# Minibinder variants against a Kallipyga GntR family transcriptional regulator

Target, a GntR family transcriptional regulator from Kallipyga: MTKTKAVFETVQDQILEDLLSGVYQAGDPVPDRESLRMAFRTNTETIDRAIQGLEARGLICREGEGLAFTRDGDRMALAREDLVQGHFQDFLDRARKLGMDDGEIRRFVLNKGGFHDQARG

Starting minibinder: MSPERFEELIEDYLRTEYEDFVPREERRRVAAARRGEPPPTPEEVEEAWRRFVRLTLRTLARRIRALL

Co-folded model of the target and the binder:
């Protein structure tokens, strides 16, 4: 397992989360590099690499003279599953840092019927 | 595992997610303005966070049951 992500991979994931949560909408033009640099507090090389990665995955597409977020629902669904799997792995990594193994995590979930609803917190 | 340790795990996870949520909501405000749309109200932002928490914990529990 990778212990740390490169900065551009973190920014790539953040842009994807923005798309999937509706910050950016399907078919919208991708904000220009300066806007993204300011929004993500990073440099243009990082932005370019993050955008290139999303383009390679078909989540950003060339449209006319610029770039736009995909309208492809199947690609978005696949990307959402990838992101959820990453969140799940991050959760497991945190549990392991607290000294729990998979058996302890599994036993807790099965014995409690899942997470307690902690909506108040 | 004790309930206290589990609560610590959840709190730590949610703290990290909140640190990502705050700047995402700022980006949402900016993006909405570019589309000529009103920004979410503070109450809507708080509700979005609560909904995110509920859905995220439900999803994690579901995956843990299925995979572990």
């Amino acid at each position: 397992m990778t212990k740390t992500k490169a900065v551009f991979e973190t920014v790539q994931d953040q842009i994807l989360e923005d798309l999937l949560s509706g910050v950016y909408q399907a078919g919208d033009p991708v904000p220009d590099r300066e806007s993204l640099r300011m929004a993500f507090r990073t440099n243009t090389e990082t932005i370019d690499r993050a955008i290139q990665g999303l383009e390679a995955r078909g989540l950003i597409c060339r449209e006319g003279e610029g770039l736009a977020f995909t309208r492809d629902g199947d690609r978005m669904a696949l990307a959402r599953e990838d992101l959820v799997q990453g969140h799940f792995q991050d959760f497991l990594d945190r549990a392991r840092k607290l000294g729990m193994d998979d058996g302890e995590i599994r036993r807790f979930v099965l014995n409690k019927g899942g997470f307690h609803d902690q909506a108040r917190g | 595992m004790s309930p206290e340790r589990f609560e610590e795990l959840i709190e730590d996870y949610l703290r990290t997610e909140y640190e990502d949520f705050v700047p995402r909501e700022e980006r949402r405000r900016v993006a909405a303005a570019r589309r000529g749309e009103p920004p979410p109200t503070p109450e809507e932002v708080e509700e979005a966070w609560r909904r995110f928490v509920r859905l995220t914990l439900r999803t994690l529990a579901r995956r843990i049951r299925a995979l572990l």

All structures and outcomes were computed from models of the binding interface, not measured.

Mutant 1. Carrying D12→L/R54→K/L67→I, the binder was predicted to bind far worse than the starting design, the initial incumbent. No reliable pose emerged. Binder D12 had formed a salt bridge with target R94, which leucine cannot make, while R54 had rested against target A119 and L67 against target F88. The individual effects could not be separated.

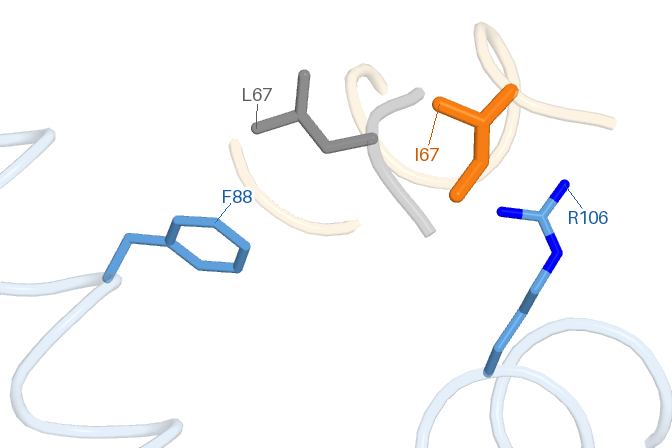
L67→I near target F88 and R106, with the mutant laid onto the earlier pose (old side chain gray, new orange, target residues blue). Throughout, dashed lines are the polar contacts of just the one model drawn; the description keeps to bonds found in a majority of the models.

Mutant 2. Summary for P3→A/Y13→F/R62→E: a large predicted improvement, giving a new incumbent. Binder F13 kept the tyrosine's packing against target F91 and R94, and shedding the hydroxyl may have suited this partly nonpolar site. A3 grazed target F108 instead of K112, position 62 still had no stable contact, and binder L68 gained target L92. These small shifts did not explain so large a gain.

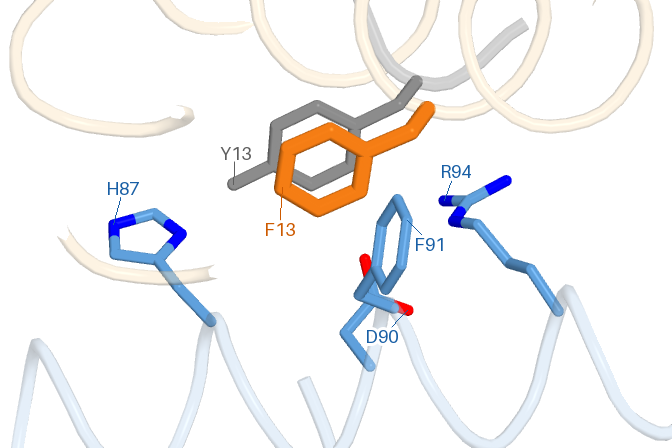
Y13→F beside target H87, D90, F91 and R94.

Mutant 3. When F6→I/A61→F/I64→L was introduced, the modelled complex was far weaker than the incumbent's. In the binder's first helix, I6 kept target F108 and reached M100 but lost V109 and F115, perhaps because isoleucine spans less surface than an aromatic ring. In the second, F61 met target F108 and K112 instead of F115, and L64 lost target I105 and R106.

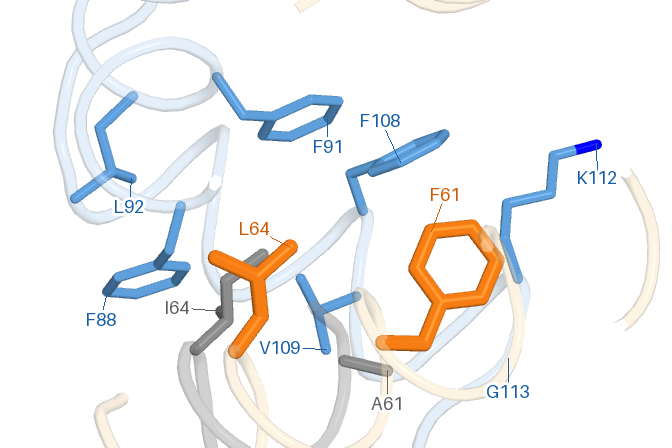
I64→L and A61→F among target F88, F91, F108, V109 and K112.

Mutant 4. Carrying F6→I/L57→K, the binder was predicted to bind far worse than the incumbent, and could not be placed reliably. The F6 ring was again removed, and L57, which had lain against target F115 and Q118, became charged. Either edit could have disrupted nonpolar packing.

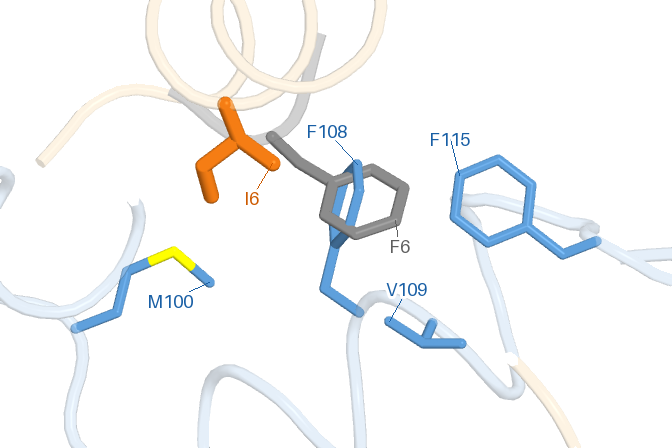
F6→I near target M100, F108, V109 and F115.

Mutant 5. Summary for F52→M/R54→Q/R63→V: a predicted setback. Binder R63 had combined a salt bridge to target E81, a hydrogen bond to Q85 and packing on V84 and F88. Short, nonpolar valine retained only F88, a plausible cause. However, binder M52 also lost a marginal contact with target H87, and Q54 lost target A119.

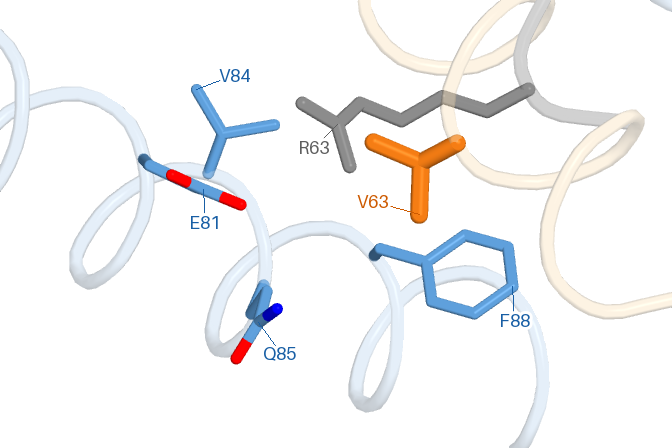
R63→V beside target E81, V84, Q85 and F88.

Mutant 6. When T16→S/A61→F/I64→L was introduced, the modelled complex was about as tight as the incumbent's, and the edits were not kept. Binder S16 preserved the hydrogen bond to target R94, F61 brushed target V109, and L64 held most of the isoleucine's contacts. Since the latter two edits were tolerated here, F6→I became the likeliest cause of the loss in mutant 3.

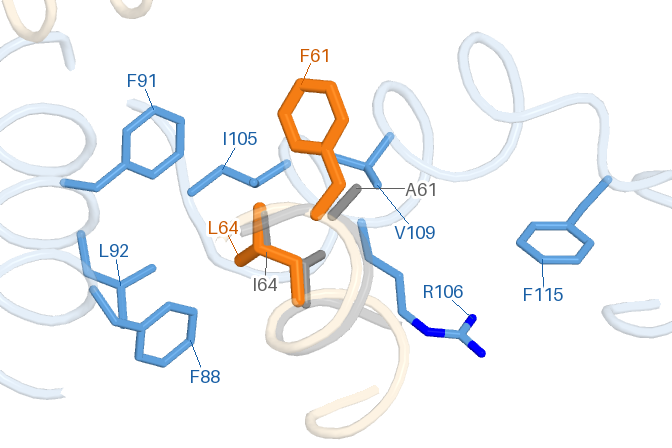
I64→L and A61→F near target F88, F91, I105, V109 and F115.

Mutant 7. Carrying R5→A/R28→E/R63→W, the binder was expected to bind far worse than the incumbent, with no dependable pose. Binder R5 and R63 had formed salt bridges with target E104 and E81, respectively, and R28 had donated a hydrogen bond to the target S21 backbone. Losing these arginines probably spoiled the match to an acidic surface.

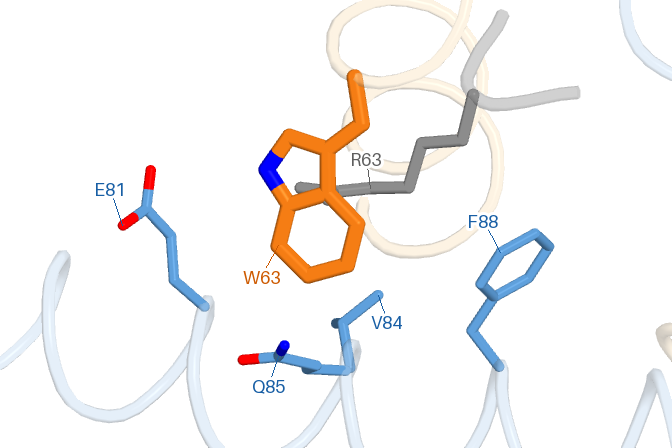
R63→W near target E81, V84, Q85 and F88.

Mutant 8. Summary for M1→F/A61→L: a large predicted setback. At the binder's N terminus, F1 touched target M100, E104 and F108 as methionine had, while L61 added target V109 to F115. Elsewhere, binder F13 lost target R94, and R63 lost its hydrogen bond to target Q85. Contacts at the edited sites did not account for the result.

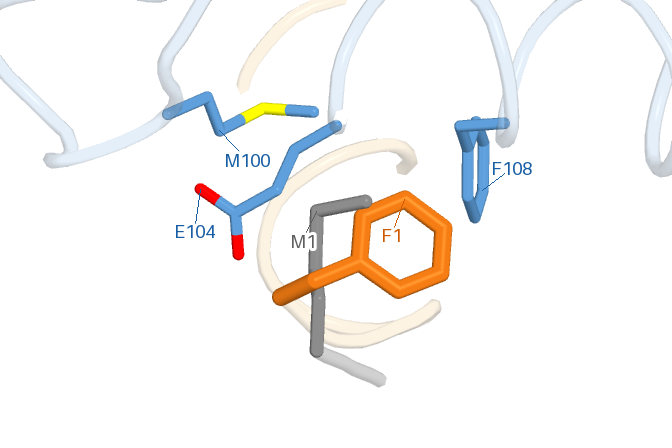
M1→F beside target M100, E104 and F108.

Mutant 9. When M1→Y/R27→L/L60→Q was introduced, the predicted complex was far weaker than the incumbent's and its pose uncertain. Leucine could not reproduce the salt bridge from binder R27 to target D18, and glutamine put a polar group where L60 had met target F88 and F91. Either might have mattered, as might the ring replacing M1.

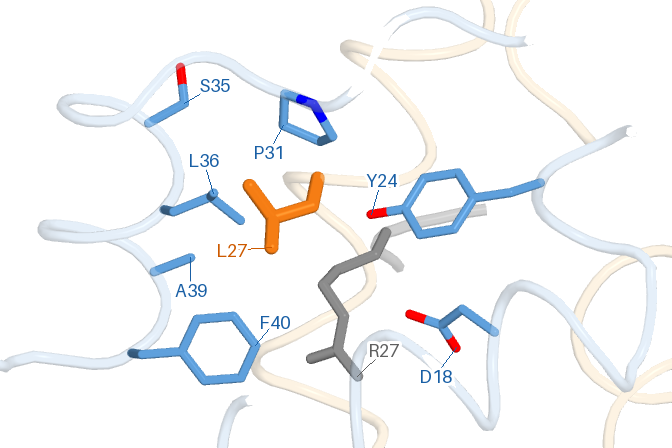
R27→L near target D18, A39 and F40.

Mutant 10. Carrying E8→L/R63→N/I64→M, the binder was predicted to bind worse than the incumbent. Binder N63 kept only target F88, apparently too short to replace arginine at E81 and Q85. M64 lost target F91, I105 and R106, and L8 made only faint contact with target L98.

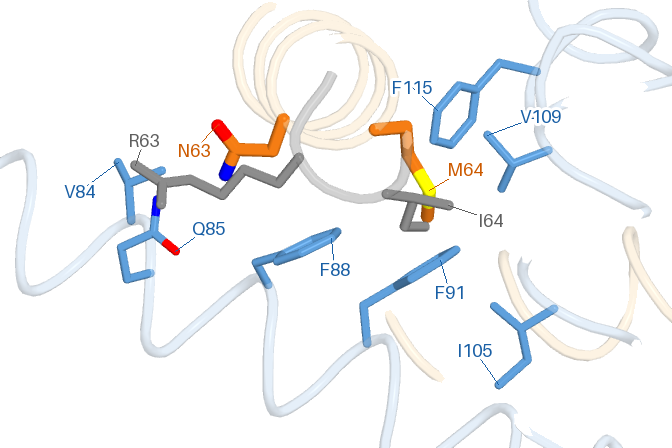
I64→M and R63→N near target V84, Q85, F88, F91, I105 and V109.

Mutant 11. Summary for D12→Y/E17→Y/R65→M: a large predicted setback, without a trustworthy pose. Binder D12 had paired with target R94, E17 had hydrogen-bonded to target H87, and R65 had lain against target L110. As in mutant 1, the acid at position 12 was removed, but its share of the loss was unresolved.

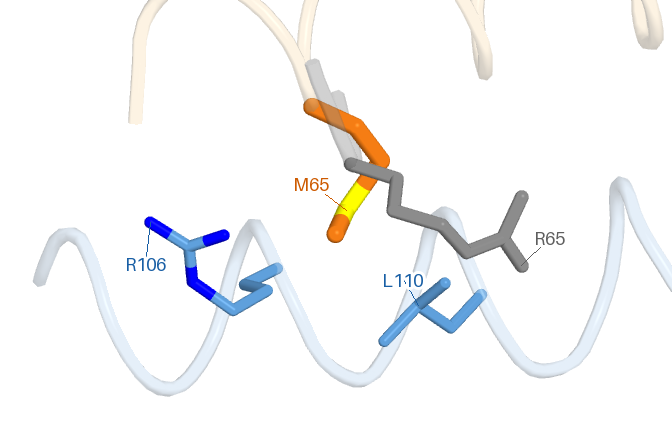
R65→M near target R106 and L110.

Mutant 12. When E17→R/P23→M was introduced, the modelled complex was tighter, and this mutant became the incumbent. Binder E17 had sat near the like charge of target D90. Arginine turned that apparent repulsion into a salt bridge and packed on target H87, although it approached the positive target R94. Binder M23 reached target R41, where proline had made no lasting contact, so both edits may have helped.

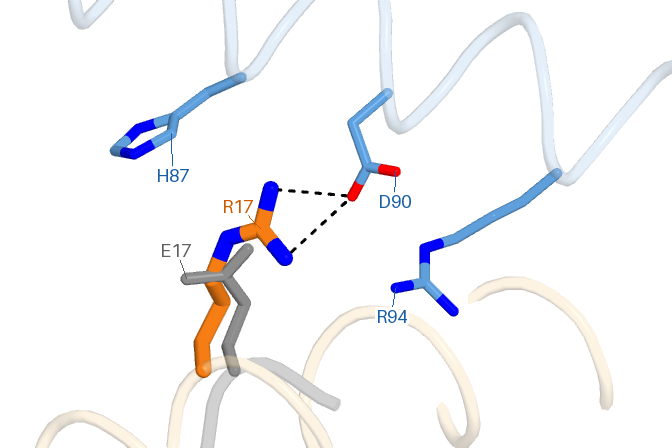
E17→R beside target H87, D90 and R94.

Mutant 13. Carrying V53→I/L60→A/R63→L, the binder was predicted to bind far worse than the incumbent and had no well-defined pose. Alanine probably left a gap where binder L60 had covered target F88, F91 and F115, and L63 could not supply arginine's polar bonds. V53 had only skimmed target Q118.

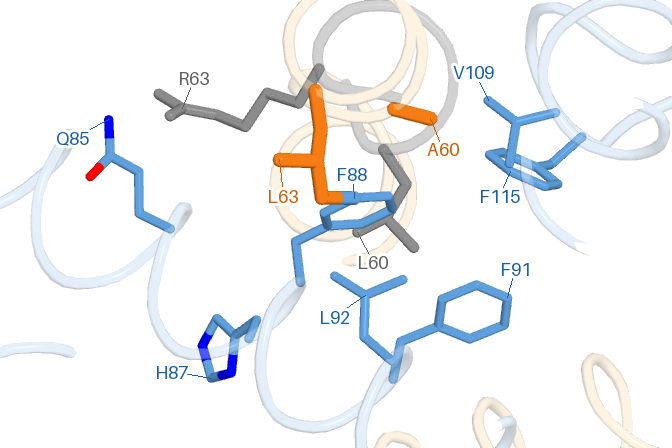
R63→L and L60→A near target Q85, F88, F91 and F115.

Mutant 14. Summary for A3→V/A31→Y/R58→V: a large predicted setback. Binder A31 had touched only target V23, whereas tyrosine also reached Y24, P31, S35, L36 and A39, hydrogen-bonding to Y24. Yet binder M23 lost target R41, R24 lost its salt bridge to target D18, and R28 its bond to the target S21 backbone. The ring may have displaced these neighbors. Binder V3 and V58 made only glancing contacts.

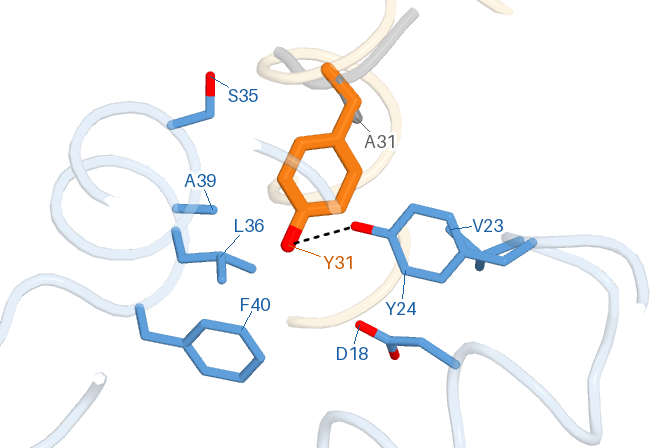
A31→Y near target V23, Y24, S35, L36 and A39, with the old binder laid onto the new pose.

Mutant 15. When F6→W/V53→D/R63→H was introduced, the modelled complex was far weaker than the incumbent's. Binder W6 kept target M100 and F108 but lost V109 and F115, suggesting that a larger ring fitted no better than isoleucine. H63 lost the salt bridge to target E81, D53 had no stable contact, and binder R17 lost its pairing with target D90.

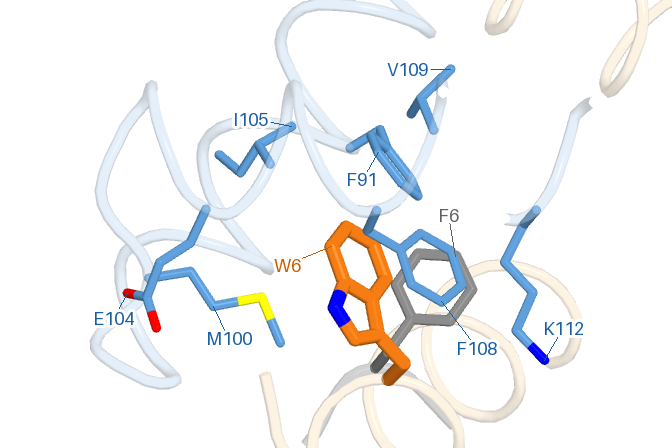
F6→W among target F91, M100, F108 and V109.

Mutant 16. Carrying E8→Q/L9→A/A61→F, the binder was predicted to bind better and became the incumbent. Binder Q8 stayed against target L98, while A9 gave up L98 but kept target F91, R94 and A95. F61 exchanged target F115 for V109, and binder S2 gained a hydrogen bond to target E104. Alanine may have allowed closer seating, though no edit was isolated. The gain came despite losing the salt bridge between binder D12 and target R94.

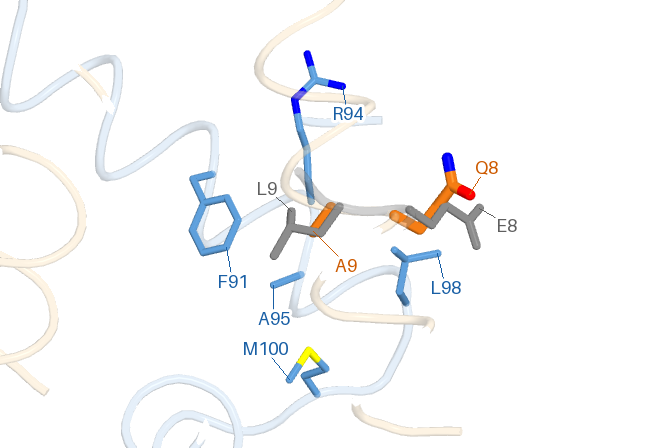
L9→A and E8→Q beside target F91, R94, A95 and L98.

Mutant 17. Summary for F6→Q/R35→M/L68→S: a large predicted setback, with no credible pose. Binder F6 had nestled among target F91, M100, F108, V109 and K112, and the terminal L68 had touched target L92 and D102. Polar replacements probably suited this packing poorly. R35 had merely grazed target V23.

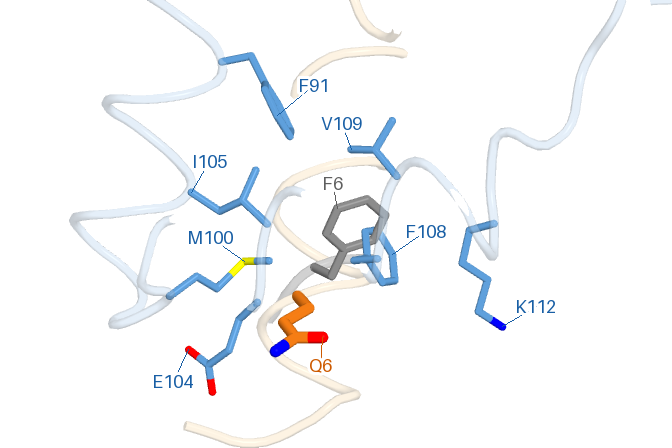
F6→Q near target F91, M100, F108, V109 and K112.

The best design was mutant 16, which carried P3→A/E8→Q/L9→A/Y13→F/E17→R/P23→M/A61→F/R62→E. It had a confidently modelled interface and was predicted to bind far better than the start.

Final sequence: MSAERFEQAIEDFLRTRYEDFVMREERRRVAAARRGEPPPTPEEVEEAWRRFVRLTLRTLFERIRALL

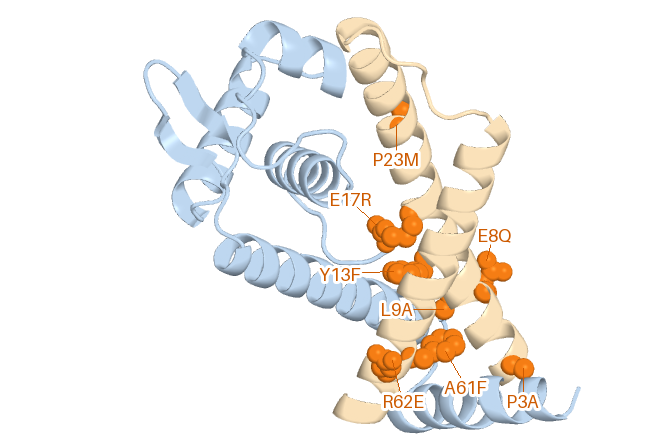
The final complex, with the target pale blue, the binder pale orange and side chains differing from the start as orange spheres.

The predictions favored nonpolar coverage of target F88, F91, F108 and V109 by binder F6, I10, F13, L60, I64 and L67. Alanine sufficed at binder position 9, and phenylalanine was accommodated at 61. Around this core they favored arginines facing target acids: binder R63 at E81, R17 at D90, R24 at E17 and D18, and R27 at D18. Because edits came in groups, each preference remains an inference. The clearest things to avoid were replacing binder F6 or R63, since every mutant that did so fared worse. The models also cautioned against a small or polar residue at binder position 60, rings at 1 and 31, and an acid facing target D90.